# Substitutions in an antibody Fv against the putative RNase MJ0127

The starting design is an antibody Fv that sits on a mostly helical surface of MJ0127, a putative RNase from Methanocaldococcus jannaschii. Every structure and binding effect described here is computed, not measured.

Target: MPKKDVRAFLYDILENMKDIIDFTNDMTFDEFLKDKKTQKAVIRSLEVIGEAVKNLPEDFINKYPQVPWKGMARLRDKLIHHYFGINYEIIWDIVINKVPNDIKEIEEIIKDIEGEDENSI

Starting design: VH: QVQLQESGPGLVKPSQTLSLTCSFSGFSATSSGFSIGWIRQPSGKGLEWLAHILGLSSKDYNPSLKSRLTISKDTSKNQVSLKITSVTAADTAVYFCAHMEIDTGAFDYWGQGTLVTVSS VL: DIQMTQSTSSLSASVGDRVTITCRASQSIGGDLNWYQQKPGKAVKLLIYYASDLQSGVPSRFSGSGSGTDYTLTISSLQQEDFATYFCQQASFFTSTFGQGTKLEIK

The predicted pose of the binder on its target:
């Protein structure tokens, strides 16, 4: 796969995180458990996020340690290699308790990078 | 501070049901990030994961033991219980409960363990 | 089902030694591997998660590495308090499997 600009990967990550929020909006855990379509959409978005993270340069990852980059990449690998299926409460916890904060962190990193471009002159 | 303490019967006869209780403090049983697991260790042997229960009451069991295991929680008492039916001498072990980090599956806080002996 | 093998059940070493403990998975586990320390009369302690990430409060002489099926725990300069049994664990979303343990003893 050809190397992409870091900002392109960050926007891919952010878009997929926001999609997860949109897919699960106003949903309860019991509704999530019964909604196979939403489950599959959330899992696919998490896989795309983890794949995009794997394409980020190591120097960039080390610059922003406040984001759990390693955990995101490993979640994608775990989703692909699951043995007996998936405990959807674990997926739900990620959606409810992790993704909203990660969105904020990615948005701040994008602002930081774009602010550097504005000040380059 | 996160603390966990196991309690059990000490001695159980073969074919009976073993009941264990984990009492915990320092985190909420109603939290969506809540997770408690049970692990056992026969004397001189390794660790064997048995089951875990999460904050919204989803449960997973060791597949080789699933037919004999029941995990449950009582949020009003901050307790998690494990039952093992039809015990044999092979169920003699030290039983631990532990808090599980949901993202990593790692058990970051453990109780001291309680010995259960299955003997006629 | 995934089996975790620690090929060495017992290991003798001296204070100050560099010690390496190995763990092998029966199939690739994508780095979802954790390490624990167990001492008699003490609660089991998490050392490493995600194969290489150090748990808060664990001394920096402990490190983890590996990928795929082969993982190691390294103690760079062994201390008196490090004599214990060490377990690896793989964790999936719904199951968990421990290695059988490696006992580290004073030489």
């Amino acid at each position: 796969m050809p190397k992409k600009d870091v900002r392109a990967f960050l926007y891919d990550i952010l878009e997929n995180m926001k999609d997860i929020i949109d897919f699960t909006n106003d949903m309860t855990f019991d509704e999530f458990l019964k909604d196979k379509k939403t489950q599959k959409a959330v899992i696919r978005s998490l896989e795309v996020i983890g794949e995009a993270v794997k394409n980020l340069p190591e120097d960039f990852i080390n610059k922003y340690p406040q984001v759990p980059w390693k955990g995101m990449a490993r979640l994608r690998d775990k989703l692909i290699h699951h043995y007996f299926g998936i405990n959807y409460e674990i997926i739900w916890d990620i959606v409810i308790n992790k993704v909203p904060n990660d969105i904020k962190e990615i948005e701040e990193i994008i602002k930081d990078i774009e602010g550097e471009d504005e000040n380059s002159i | 501070q996160v603390q966990l303490q196991e309690s059990g019967p000490g001695l159980v006869k073969p074919s009976q049901t073993l009941s264990l209780t984990c009492s915990f403090s320092g985190f909420s049983a109603t939290s969506s990030g809540f997770s408690i697991g049970w692990i056992r260790q026969p004397s001189g042997k390794g660790l064997e994961w048995l089951a875990h229960i999460l904050g919204l009451s989803s449960k997973d069991y060791n597949p080789s033991l699933k037919s004999r295991l029941t995990i449950s929680k009582d949020t009003s008492k901050n307790q998690v219980s494990l039952k093992i039916t039809s015990v044999t001498a092979a169920d003699t072990a030290v039983y631990f409960c532990a808090h599980m980090e949901i993202d990593t599956g790692a058990f970051d806080y453990w109780g001291q363990g309680t010995l259960v002996t299955v003997s006629s | 089902d995934i089996q975790m093998t620690q090929s060495t059940s017992s290991l003798s070493a001296s204070v100050g030694d560099r010690v390496t403990i190995t763990c092998r998975a029966s199939q690739s586990i994508g780095g979802d591997l954790n390490w624990y320390q167990q001492k008699p009369g003490k609660a089991v302690k998490l050392l490493i998660y995600y194969a290489s990430d150090l748990q808060s409060g664990v001394p920096s002489r402990f490190s983890g590495s590996g990928s795929g099926t082969d993982y190691t725990l390294t103690i760079s300069s062994l201390q008196q308090e490090d004599f214990a049994t060490y377990f690896c664990q793989q964790a999936s979303f719904f199951t968990s499997t421990f290695g059988q343990g490696t006992k580290l003893e004073i030489k």

Numbering is sequential along each chain, and binder residues are marked heavy or light. The heavy CDR-H2 loop gathers around target E89, while CDR-H3 reaches target I90, D93 and K98. The light chain faces target K70, R74 and K78, along with nearby leucines and isoleucines. This design is the first baseline.

## 1. Light F to Q at position 93

Light F93 rests against target L75, K78, L79 and I90. The substitution is expected to lower affinity. The variant has no reliable pose, but a polar amide is plausibly a poor replacement for a ring on this greasy patch.

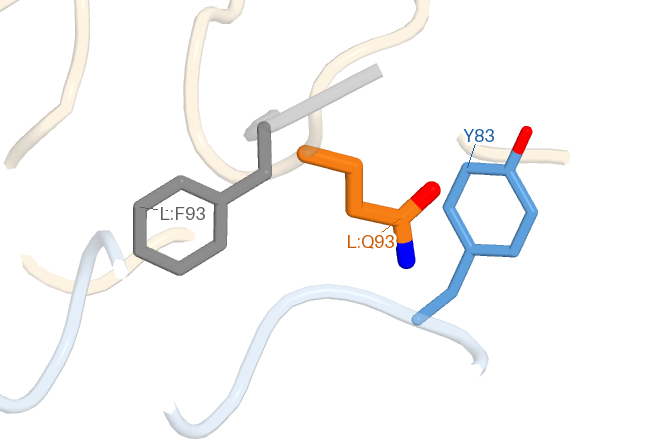
Light F to Q at position 93 near target Y83, with the old binder overlaid on the new pose (old side chain gray, new orange, target blue). Here and below, any dashes link polar atoms that lie close in one sampled model; only those that persist from model to model count as bonds in the text.

## 2. Light D to E at position 53

Light D53 lies against target K70 and forms a salt bridge with it. The variant shows essentially unchanged predicted binding, so the baseline stays. Glutamate keeps the bridge, suggesting that either acid can serve here.

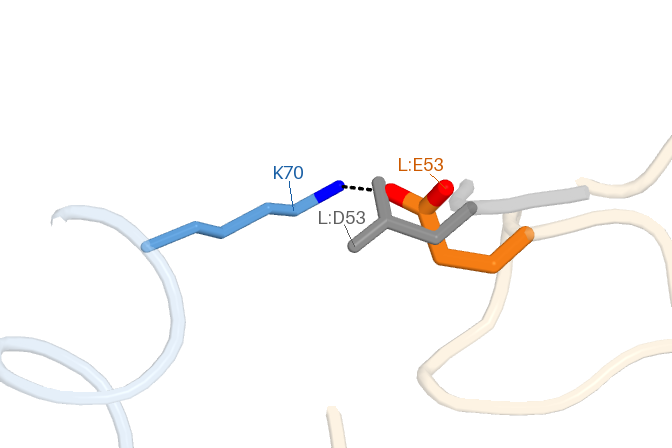
Light D to E at position 53, beside target K70.

## 3. Heavy S to K at position 32 and S to R at position 58

Heavy S32 hydrogen-bonds to target N97, and heavy S58 to target N87 and E89. One would expect this variant to bind more weakly than the baseline. Its placement is uncertain. Long cationic side chains may not fit where serines make short hydrogen bonds, though neither substitution is tested alone.

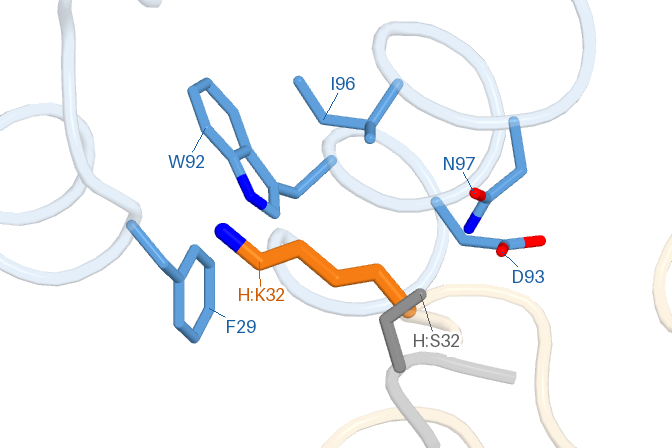
Heavy S to K at position 32, with target F29, W92, D93, I96 and N97.

## 4. Light Y to D at position 50

Light Y50 contacts target G71 and R74, with a backbone hydrogen bond to the latter. Aspartate is expected to reduce affinity, and no dependable pose emerges. An acid near arginine sounds attractive, but it probably cannot replace the ring's broad contact.

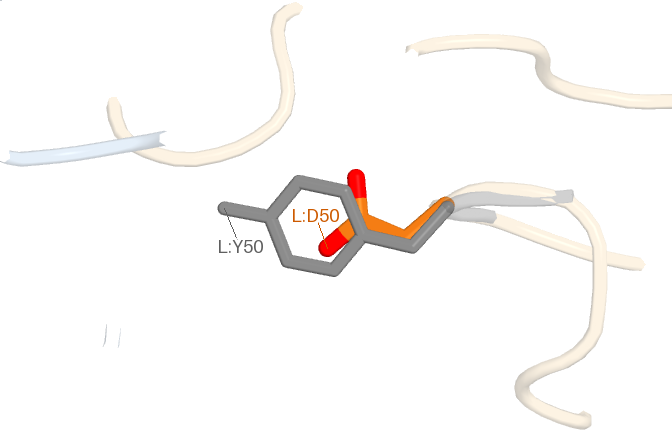
Light Y to D at position 50, with the old binder overlaid on the new pose and no target residue close enough to draw.

## 5. Heavy I to N at position 102

Heavy I102 sits against target I90 and D93. The variant shows improved predicted binding and becomes the baseline.

Asparagine keeps the contact with target I90. Heavy L54 now reaches that residue too, and heavy E101 pairs with target K98, although the heavy S58 bond to target N87 and the light D32 bridge to target K78 disappear. The benefit may come from this wider resettling as much as from placing a polar group near target D93.

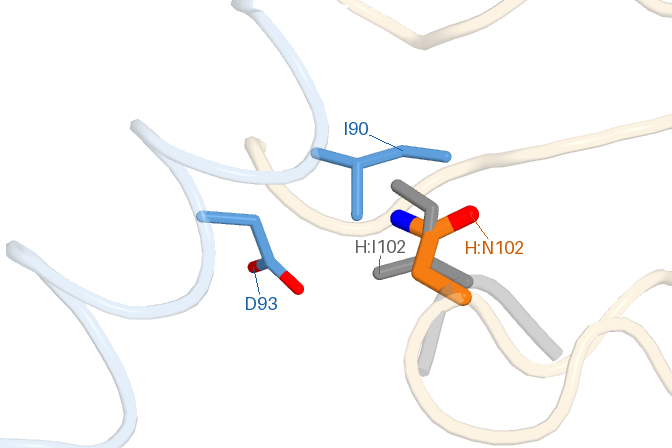
Heavy I to N at position 102, with target I90 and D93.

## 6. Heavy S to N at position 32 and G to H at position 33

Heavy S32 hydrogen-bonds to target N97, while heavy G33 only grazes target D93 and N97. One would expect the variant to bind about as tightly as the baseline, which stays. Histidine settles against target N97, but asparagine lacks the serine's hydrogen bond. These changes and others elsewhere seem to cancel.

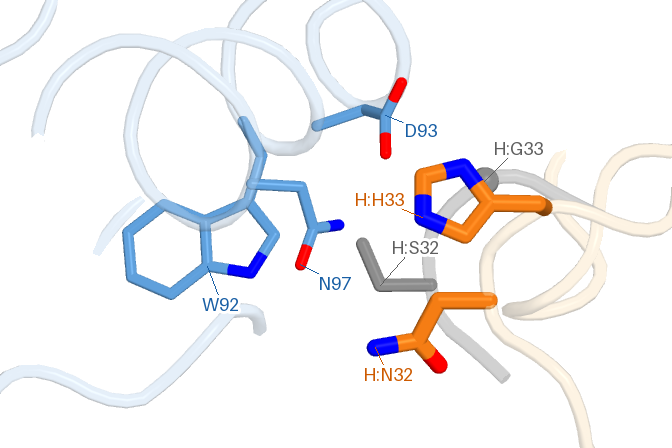
Heavy S to N at position 32 and G to H at position 33, with target W92, D93 and N97.

## 7. Heavy N to I at position 102 and D to I at position 103

Heavy N102 touches target I90. Heavy D103 makes a backbone hydrogen bond to target K78 and a salt bridge to K98, but sits near the like-charged target D93. The pair is expected to leave affinity roughly intact and is not kept.

Heavy I102 meets target D93, while heavy I103 keeps the backbone bond and lies against target I94 and K98. Added packing and less repulsion may offset the loss of the asparagine and of the bridges to target K98.

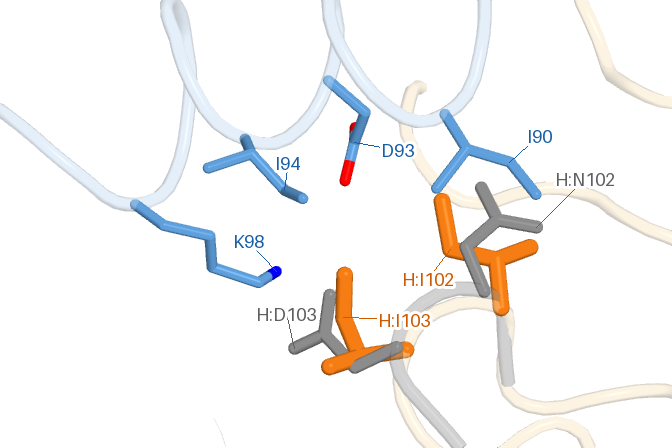
Heavy N to I at position 102 and D to I at position 103, with target I90, D93, I94 and K98.

## 8. Light F to N at position 94

In the baseline, light F94 contacts target I86, N87 and I90. The variant shows stronger modelled binding and is carried forward. Asparagine hydrogen-bonds to the backbone of target F84 and nestles against F84 and G85, while light F93 gains contact with target L75 and I91. A smaller polar residue may suit this exposed backbone and let the neighbouring ring seat better.

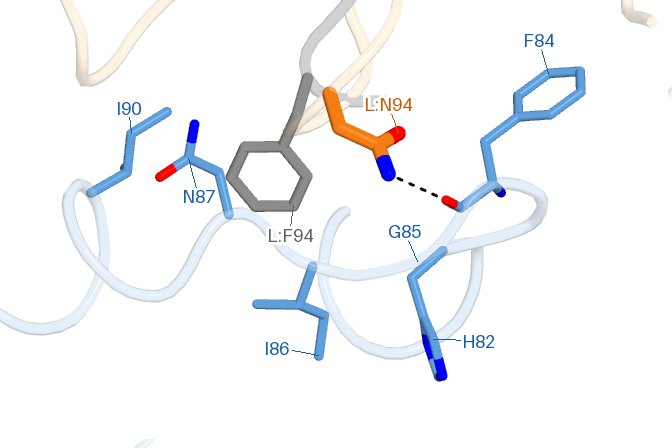
Light F to N at position 94, with target H82, F84, G85, I86, N87 and I90.

## 9. Heavy L to N at position 54 and light G to Y at position 30

Heavy L54 leans on target E89 and I90, whereas light G30 hardly reaches target R74, D77 and H81. One would expect far weaker binding than the baseline. The variant cannot be placed with confidence. Lost leucine packing, crowding by tyrosine, or both could be responsible.

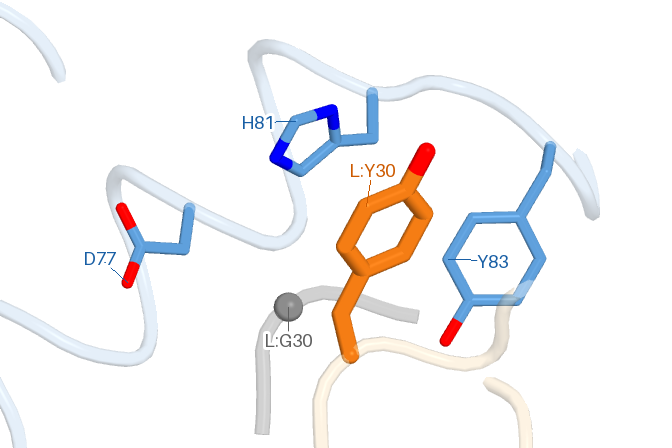
Light G to Y at position 30, with target D77, H81 and Y83.

## 10. Heavy L to D at position 56

Heavy L56 touches target F29 and E89, with a backbone hydrogen bond to E89. This substitution is expected to lower affinity sharply. There is no trustworthy pose, but aspartate would plausibly give up the nonpolar contact with target F29 and repel target E89.

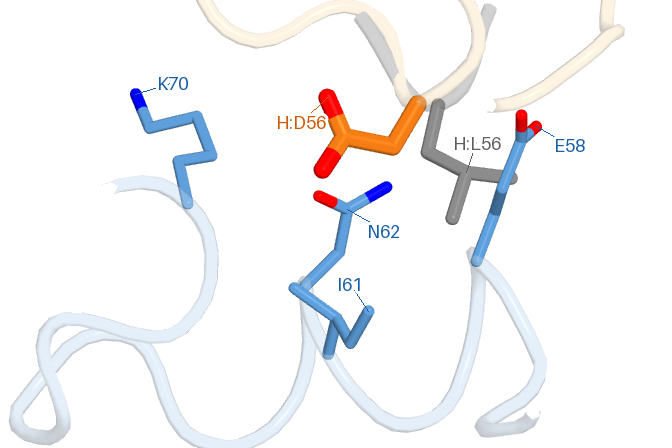
Heavy L to D at position 56, with the old binder overlaid on the new pose and target E58, I61, N62 and K70 drawn.

## 11. Heavy S to D at position 57 and light S to D at position 52

Heavy S57 just brushes target E89, and light S52 hydrogen-bonds to target K70. The variant shows improved predicted binding, so both substitutions enter the baseline. Light D52 forms salt bridges with target K70 and R74, while heavy D57 stays peripheral. Matching that basic patch is a likely explanation, although this pair alone cannot assign the credit.

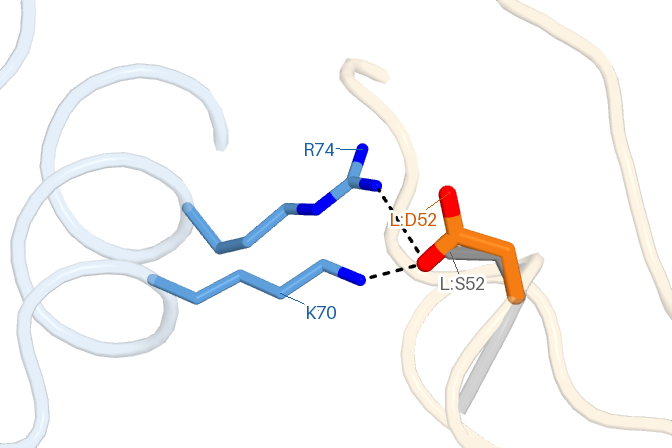
Light S to D at position 52, with target K70 and R74.

## 12. Heavy D to S at position 57

Heavy D57 makes only marginal contact with target E89. One would expect this reversion to bind slightly more weakly, so aspartate stays. Serine is just as peripheral, and local contacts do not explain the difference. Light D52 loses its bridge to target R74, which hints at a small indirect effect.

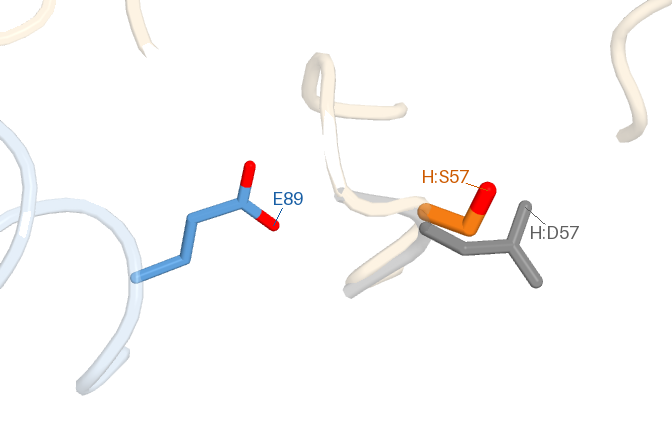
Heavy D to S at position 57, near target E89.

## 13. Light G to Y at position 31

Light G31 scarcely meets target R74. Tyrosine is expected to raise affinity, and it joins the baseline. It lies against target R74, probably supplying surface that glycine cannot. Elsewhere, heavy D103 regains a backbone hydrogen bond to target K78, while light Y50 loses its own to target R74.

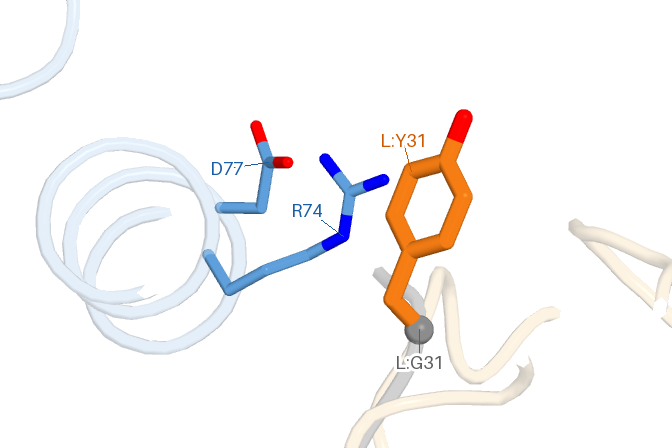
Light G to Y at position 31, with target R74 and D77.

## 14. Light F to Q at position 93, on the updated baseline

Light F93 now contacts target L75, K78, L79, H82, I86, I90 and I91. The variant shows greatly reduced predicted binding. Glutamine retains only target H82, and new salt bridges elsewhere do not make up for it. Together with variant 1, this suggests that the ring is a hydrophobic anchor.

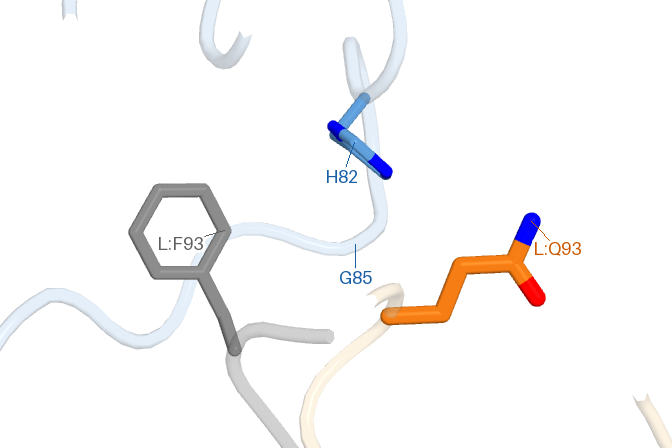
Light F to Q at position 93 near target H82 and G85, with the old binder overlaid on the new pose.

## 15. Heavy D to I at position 103

Heavy D103, still close to target D93, touches target I94, bridges to K98 and makes a backbone hydrogen bond to K78. One would expect the variant to bind about as tightly as the baseline, so it is not adopted. Isoleucine preserves the packing and the backbone bond. Relief from repulsion, along with new light-chain salt bridges, may balance the lost charge pair.

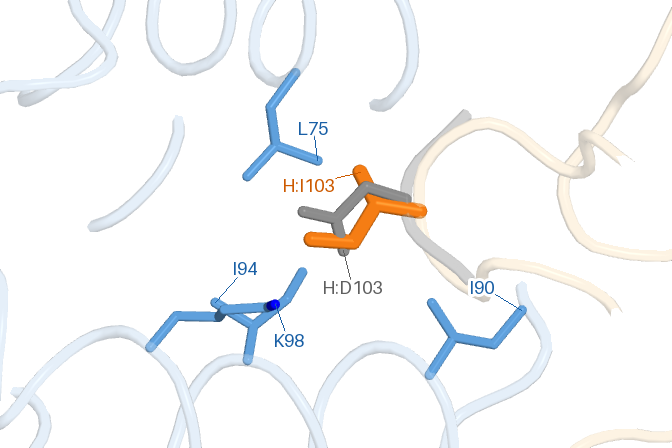
Heavy D to I at position 103, with target L75, I90, I94 and K98.

## The best design and what the target wants

Variant 13 is the best overall and is predicted to bind far better than the start. Its heavy chain carries S to D at position 57 and I to N at position 102. Its light chain carries G to Y at position 31, S to D at position 52 and F to N at position 94.

Final design: VH: QVQLQESGPGLVKPSQTLSLTCSFSGFSATSSGFSIGWIRQPSGKGLEWLAHILGLDSKDYNPSLKSRLTISKDTSKNQVSLKITSVTAADTAVYFCAHMENDTGAFDYWGQGTLVTVSS VL: DIQMTQSTSSLSASVGDRVTITCRASQSIGYDLNWYQQKPGKAVKLLIYYADDLQSGVPSRFSGSGSGTDYTLTISSLQQEDFATYFCQQASFNTSTFGQGTKLEIK

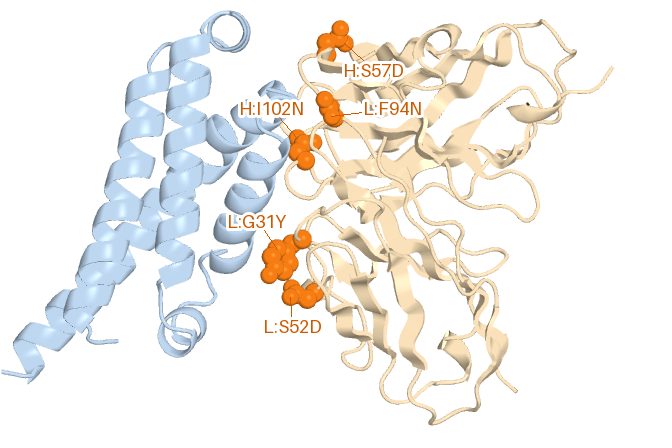
The whole final complex, with the target pale blue, the binder pale orange and side chains that differ from the start as orange spheres.

The predictions favor nonpolar anchors: phenylalanine at light 93 on the patch around target L75, L79 and I90, and leucine at heavy 56 against target F29. Around target K70 and R74, they favor acids at light 52 and 53 for salt bridges, with tyrosines at light 31 and 50 for packing. Asparagine is preferred at light 94, beside target G85, and at heavy 102, though that advantage may depend on its neighbour. Heavy 103 accepts aspartate or isoleucine, and heavy 57 leans slightly toward aspartate.

The predictions argue against glutamine at light 93 and aspartate at light 50 or heavy 56. They also disfavor two combinations whose parts are not separated: long basic residues at heavy 32 and 58, and asparagine at heavy 54 with tyrosine at light 30. On this surface, complementary charge appears most useful when it is added beside existing packing and leaves that packing in place.